Interviewer: The target is a YCII-related domain-containing protein from Harpellales.

Target sequence: MGEKTKKMFIAFIRDYTDSECLSRRMASLKPHLADVKKLMKSKVFHSGSVMLNDEGKLCGSIIYLNADSEQEVREIIEKDMFYKNNVWDKDSIIIQKVAIPRL

Starting nanobody, numbered sequentially along its chain: QVQLQESGGGLEQPGGSLRLSCATSGVLVYLFDMGWYRQAPGKQRELVATFAWDLDKNYADFVEGRFTISRDNAKNTVYLQMNGLRPEDTAVYYCHAKDAFPILLPRPDYWGQGTQVTVSS

In silico complex, binder last:
């Protein structure tokens, strides 16, 4: 039996759009990045991007996670300080299983 | 077009204070690793302080707690508060921005035109 390989998921998450959201994001950034670093060490976090709107302003996050299930991904997202502090719009979260082609 | 405009330099006495500003347009400062460098005549440009996109701050050893870098996201501006000025701080001070989220490598970076700081002996 071959080496077990985790599945990969993308999480597409928009920020709330109120005028105070950027302030909440900056106040939450260090604990958020601390959690990302832990997930990088455990190889759960694969990669991520910030989303920018047409004005070049932050409007969300896209993250790729190695996980066993969509439920595990949702639990990871819900523990993040961006979720807890209402940076990430809780009704905007899209989780999709993906595969990255070799090119 | 990215533009970095420094201001706040001038002539000061030893032990005095200056606050440098870097007004930025064409980009949002919180998406960049921001920094201050200085160059005295006949010397190489050297790092003074950085304010990274992830809020980490770093200072050169010669700063010795005298300078503070800060960022105002609403004004899209980065500052260098310089206290306890010494004659050896005399230099042109440059604002620097390096894209924290580039699509391509190497990471694009930008420099201002500089502001002169002169500390009398």
């Amino acid at each position: 039996m071959g080496e077990k390989t985790k599945k990969m998921f993308i999480a597409f998450i928009r920020d709330y759009t109120d005028s105070e959201c950027l302030s909440r994001r900056m106040a939450s950034l260090k604990p958020h990045l601390a959690d990302v670093k832990k997930l990088m060490k455990s190889k759960v976090f694969h990669s991520g991007s910030v989303m920018l709107n047409d004005e070049g302003k932050l409007c969300g996050s896209i993250i790729y996670l190695n996980a066993d299930s969509e439920q595990e991904v949702r639990e990871i997202i819900e523990k993040d300080m961006f979720y807890k502090n209402n940076v990430w719009d809780k009704d905007s979260i899209i989780i999709q299983k993906v595969a990255i082609p070799r090119l | 077009q990215v533009q970095l405009q420094e201001s706040g330099g001038g002539l000061e006495q030893p032990g005095g204070s200056l606050r440098l500003s870097c007004a930025t347009s064409g980009v949002l400062v919180y998406l960049f690793d921001m920094g201050w460098y200085r160059q005295a005549p006949g010397k190489q440009r050297e790092l003074v302080a950085t304010f990274a996109w992830d809020l980490d701050k770093n200072y050169a050893d010669f700063v010795e707690g005298r300078f503070t870098i800060s960022r105002d996201n609403a004004k899209n501006t980065v500052y260098l508060q310089m206290n306890g000025l010494r004659p050896e701080d005399t230099a042109v001070y440059y604002c620097h921005a390096k894209d924290a989220f580039p699509i391509l490598l190497p990471r694009p970076d930008y420099w201002g035109q500089g502001t002169q700081v002169t500390v009398s002996s």

Designer: Every structure and outcome here is computed, and none is measured.

Interviewer: What happens with the nanobody mutations Y30W, L31I and L55D?

Designer: The design is predicted to bind far more weakly. Originally, Y30 in CDR1 rests against target L22, M26 and L58, its neighbour L31 against target L52 and L58, and L55 in CDR2 against target L29 and K30. Afterwards no reliable pose emerges, and no single mutation can be blamed.

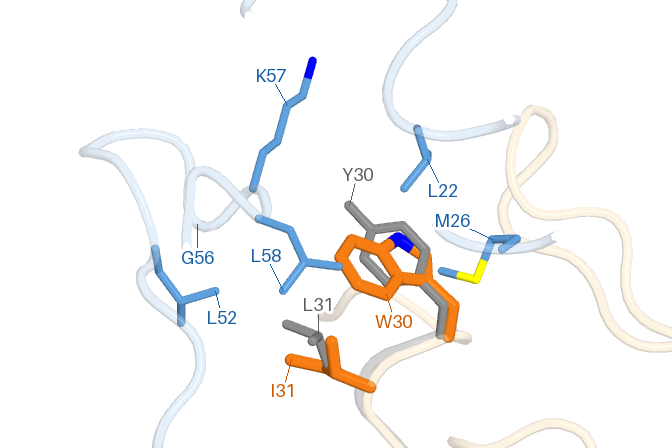
Y30W and L31I are overlaid on the earlier pose near target L22, M26, L52 and L58, with old side chains gray, new ones orange and target residues blue. The close-ups each come from a single predicted structure, whose polar contacts are dashed; the text goes by what most predictions agree on, which may be fewer bonds.

Interviewer: And W53M with D56Y, in CDR2?

Designer: The modelled interface deteriorates sharply. W53 lies against target L33 and D56 forms a salt bridge with target K30, both on a helix. The mutant cannot be placed reliably, perhaps because it gives up a broad ring and a complementary charge.

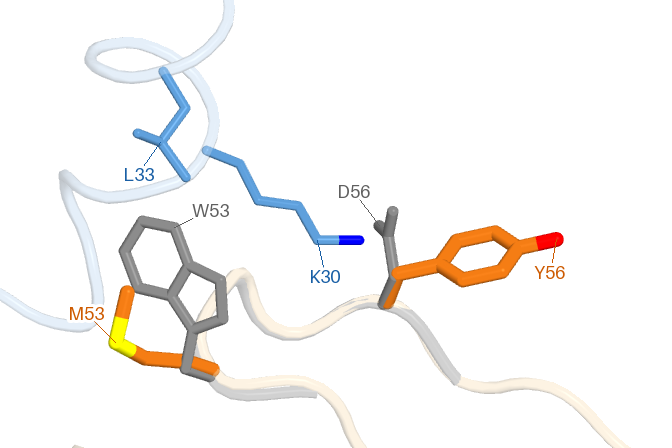
W53M and D56Y are overlaid on the earlier pose beside target K30 and L33.

Interviewer: What does L31A do alone?

Designer: It is predicted to be very harmful. The pose becomes uncertain, probably because alanine's methyl group cannot reach across target L52 and L58 as leucine does.

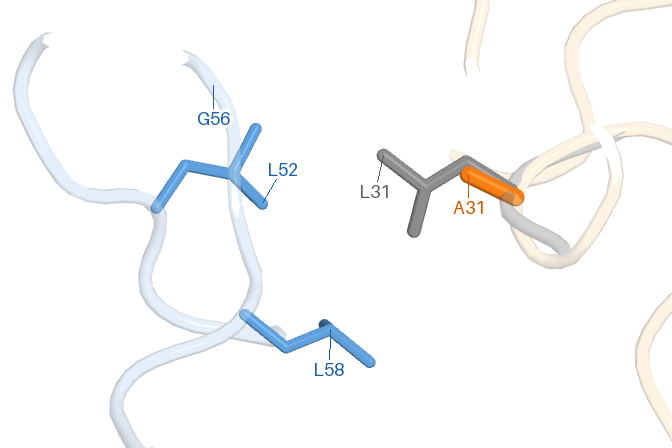
L31A is overlaid on the earlier pose near target L52 and L58.

Interviewer: How about D54R in CDR2?

Designer: Predicted binding is much weaker. D54 only grazes target L29, K30 and L33, yet arginine leaves no dependable pose. A long, positive side chain may be unwelcome near that lysine.

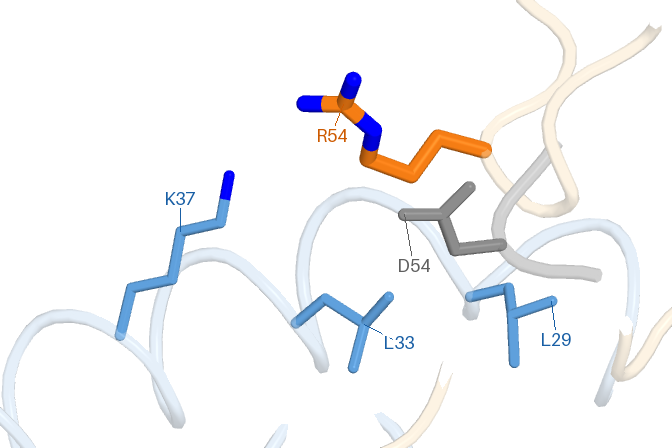
D54R is shown with target L29, L33 and K37.

Interviewer: And L28T in CDR1?

Designer: The modelled interface improves greatly. Leucine leans on target K57, whereas threonine hydrogen-bonds to the backbone of target G56, and binder Y30 gains a hydrogen bond to the backbone of target L58. A polar side chain seems to suit this loop's accessible backbone. This becomes the best design so far.

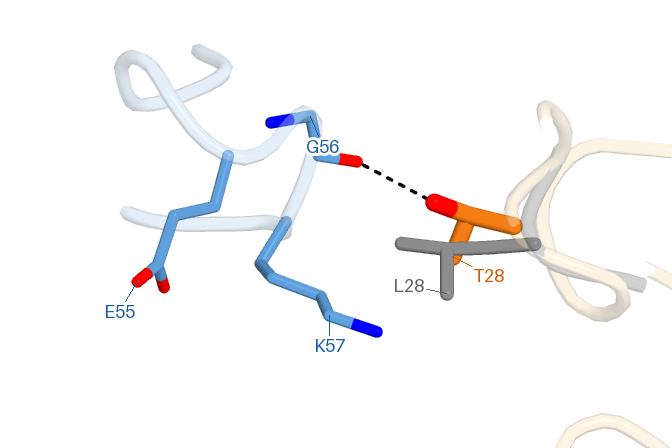
L28T is shown beside target E55, G56 and K57.

Interviewer: With T28 in place, what do W53M and D54I do?

Designer: They are predicted to be very harmful. The tryptophan that covers target L33 goes, along with the aspartate skirting the same helix, and no convincing pose remains. Either change could be responsible.

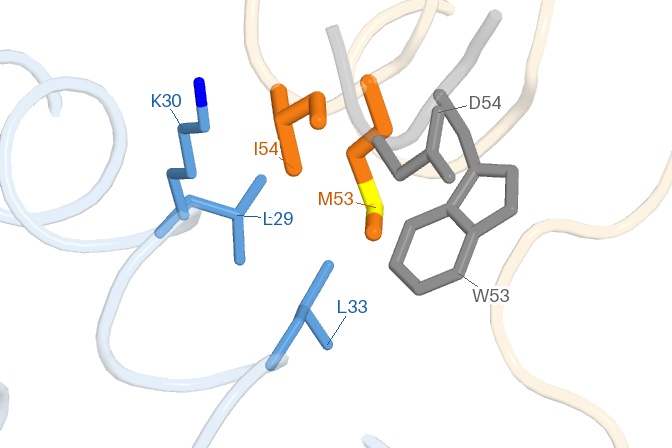
W53M and D54I appear with target L29, K30 and L33.

Interviewer: What about D54L and D56W?

Designer: This design is predicted to bind far more weakly. Its placement is uncertain, and tryptophan cannot reproduce the salt bridge from D56 to target K30. Removing both negative charges may spoil the match to that lysine.

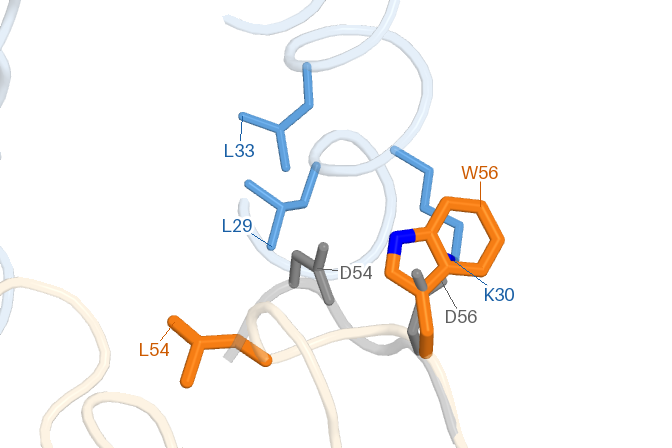
D54L and D56W are overlaid on the earlier pose near target L29, K30 and L33.

Interviewer: And T28Y, L31A and D56L together?

Designer: The modelled interface deteriorates severely. The replaced residues supply the hydrogen bond to target G56, the packing against target L52 and L58, and the salt bridge. No trustworthy pose survives, and since L31A is damaging alone, this says little about the other two.

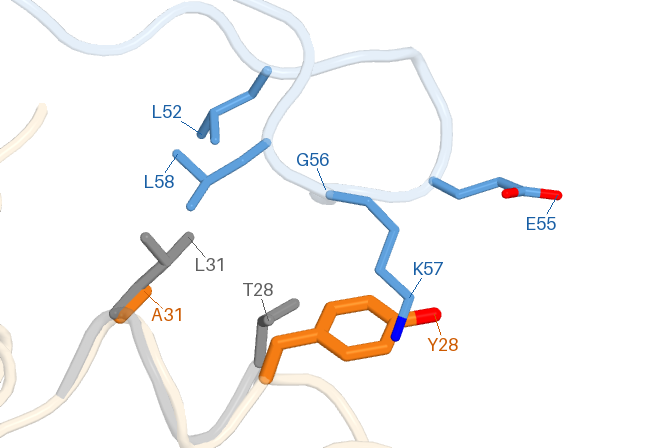
T28Y and L31A are overlaid on the earlier pose by target L52, G56 and L58.

Interviewer: How does Y30N fare?

Designer: It is predicted to be very harmful. Tyrosine spans target L22, M26 and L58 while bonding to the backbone of the last. Asparagine gives no settled pose, probably because it is too small and polar to cover that hydrophobic patch.

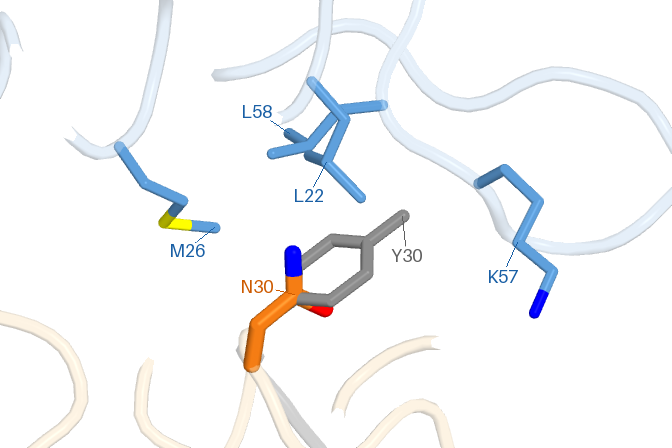
Y30N is overlaid on the earlier pose near target L22, M26 and L58.

Interviewer: What about L31V with L55I?

Designer: Predicted binding is far weaker. In the best design so far, L31 meets target L52 and L58, and L55 meets target M26 and L29. The replacements remain hydrophobic but branch closer to the backbone, and the pose becomes unreliable, suggesting that shape matters.

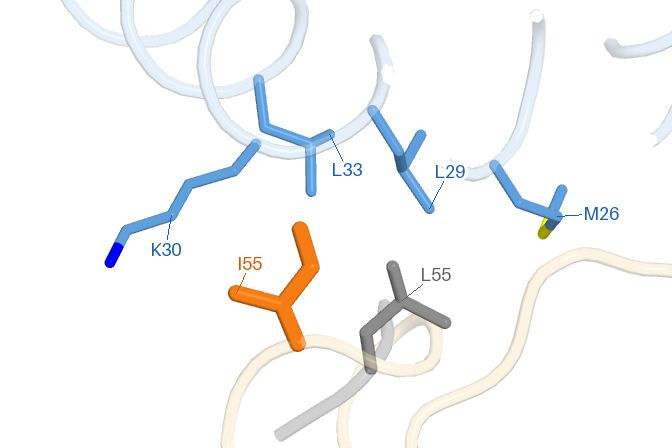
L55I appears with target M26, L29, K30 and L33.

Interviewer: And L31V by itself?

Designer: The modelled interface deteriorates greatly. Valine still touches target L58 but no longer reaches target L52, and binder Y30 loses its backbone hydrogen bond. Leucine's extra length apparently helps seat its neighbour too.

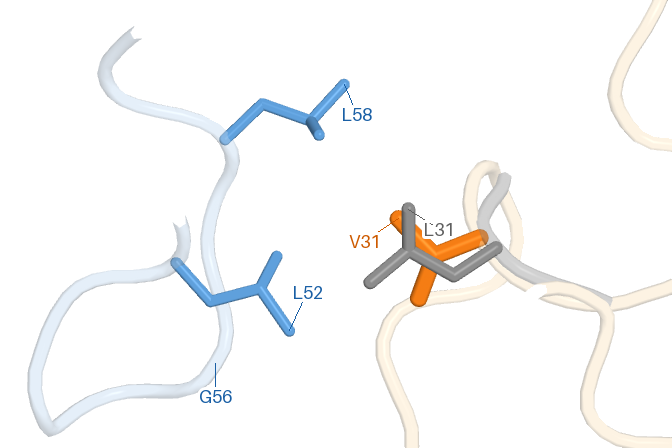
L31V is shown with target L52, G56 and L58.

Interviewer: What does Y30K do?

Designer: The design is predicted to bind much more weakly. No clear pose replaces the ring's contacts with target L22, M26 and L58. A flexible, charged side chain is presumably a poor partner for these nonpolar residues.

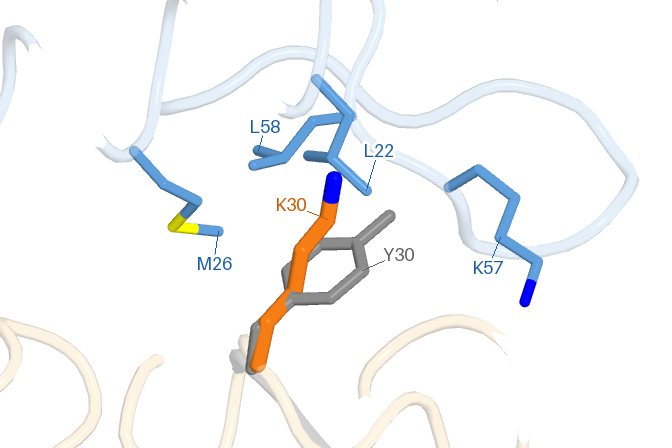
Y30K is overlaid on the earlier pose beside target L22, M26 and L58.

Interviewer: How about A52G in CDR2 with P102E in CDR3?

Designer: The pair is predicted to be helpful. Neither position touches the target consistently, before or after, so contacts do not explain the gain. Both mutations join T28 in the best design so far.

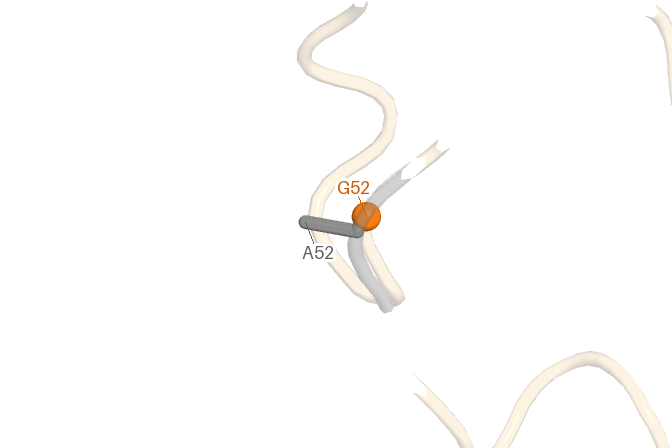
A52G is shown with no target residue close enough to draw.

Interviewer: And Y30P, L31Y and D54A?

Designer: Together they are predicted to be very harmful. Proline removes the aromatic ring from target L22, M26 and L58, tyrosine may crowd leucine's place by target L52, and alanine drops a charge near target K30. Without a credible pose, their shares are unclear.

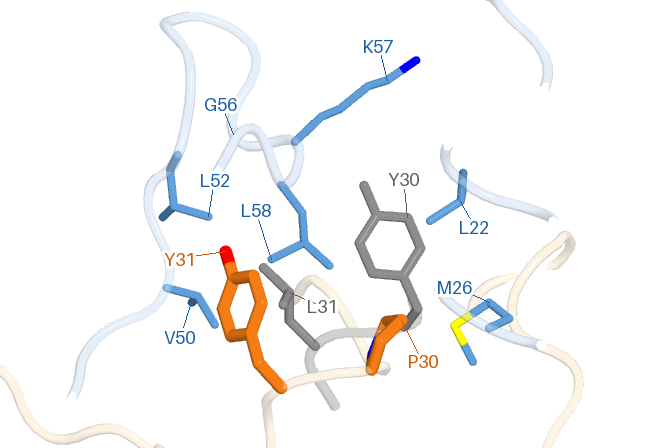
Y30P and L31Y appear with target L22, M26, L52 and L58.

Interviewer: What happens with T28E, L31M and F101L?

Designer: The design is predicted to bind more weakly. E28 trades the hydrogen bond to target G56 for packing and a salt bridge with target K57. M31 keeps leucine's partners and adds target K57, while binder L55 picks up target K30. In CDR3, however, L101 loses phenylalanine's contact with V50 on a target strand. That loss may outweigh the gains, though it is not isolated.

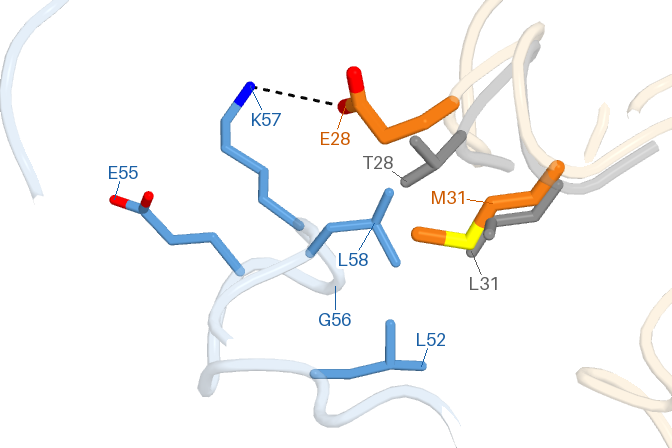
T28E and L31M are shown with target L52, G56, K57 and L58.

Interviewer: And Y30I, L31I and L55E?

Designer: The modelled interface deteriorates drastically, leaving no reliable pose. The isoleucines reshape the pair that meets target L58, and glutamate puts a charge where leucine touches target M26 and L29. Any of these could disrupt the hydrophobic fit.

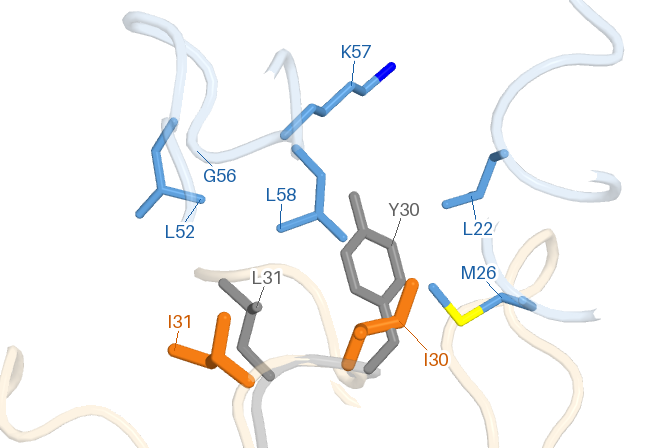
Y30I and L31I appear near target L22, M26, L52 and L58.

Interviewer: What about T28Q, K57T and L104G, all on the nanobody?

Designer: The design is predicted to bind more tightly. Q28 rests against target K57 in place of threonine's hydrogen bond to target G56, so that bond seems dispensable. Binder positions 57 in CDR2 and 104 in CDR3 make no lasting contact in either form, leaving the gain unexplained. All three enter the best design so far.

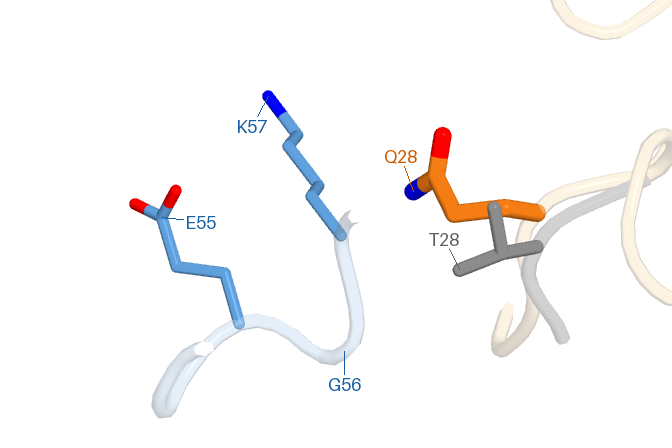
T28Q is shown beside target E55, G56 and K57.

Interviewer: And Q28D with L105R?

Designer: They are predicted to be very harmful. D28 stays against target K57 and adds a salt bridge, but binder Y30 loses its hydrogen bond to target L58. The shorter side chain may pull CDR1 out of position. R105 in CDR3 could also contribute, although, like the leucine before it, it has no consistent target contact.

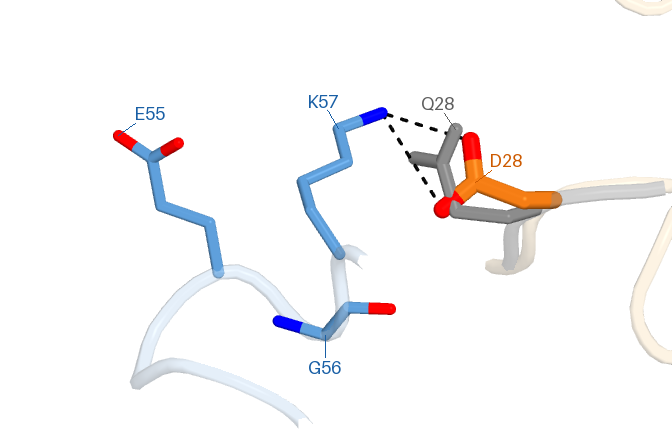
Q28D is shown beside target E55, G56 and K57.

Interviewer: Which design is best overall?

Designer: The one carrying L28Q, A52G, K57T, P102E and L104G relative to the start. It is predicted to bind far more tightly than the starting nanobody, and its interface is modelled with confidence.

Final sequence: QVQLQESGGGLEQPGGSLRLSCATSGVQVYLFDMGWYRQAPGKQRELVATFGWDLDTNYADFVEGRFTISRDNAKNTVYLQMNGLRPEDTAVYYCHAKDAFEIGLPRPDYWGQGTQVTVSS

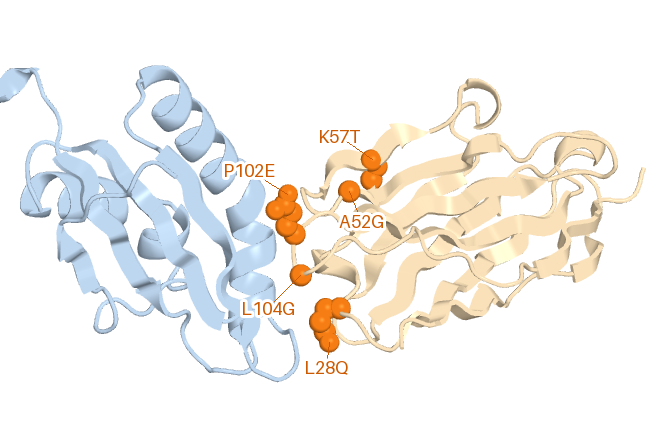
The whole final complex shows the target in pale blue, the binder in pale orange and the side chains that differ from the start as orange spheres.

Interviewer: What does this target want from a binder?

Designer: The predictions favor well-fitted hydrophobic contacts with polar support. The clearest cases are in CDR1: tyrosine at 30, covering target L22, M26 and L58 and hydrogen-bonding to the loop backbone, and leucine at 31, reaching target L52 and L58. Position 28 does best in designs with neutral, polar threonine or glutamine.

They also favor keeping W53 against target L33, L55 against target M26, L29 and K30, D56 paired with target K30, and F101 on target V50, though that evidence comes from combined mutations.

They disfavor small polar or positive residues at 30, shorter side chains at 31 and arginine at 54. An added salt bridge is no guarantee either: both designs that pair an acidic residue at 28 with target K57, each alongside other mutations, are predicted to bind more weakly.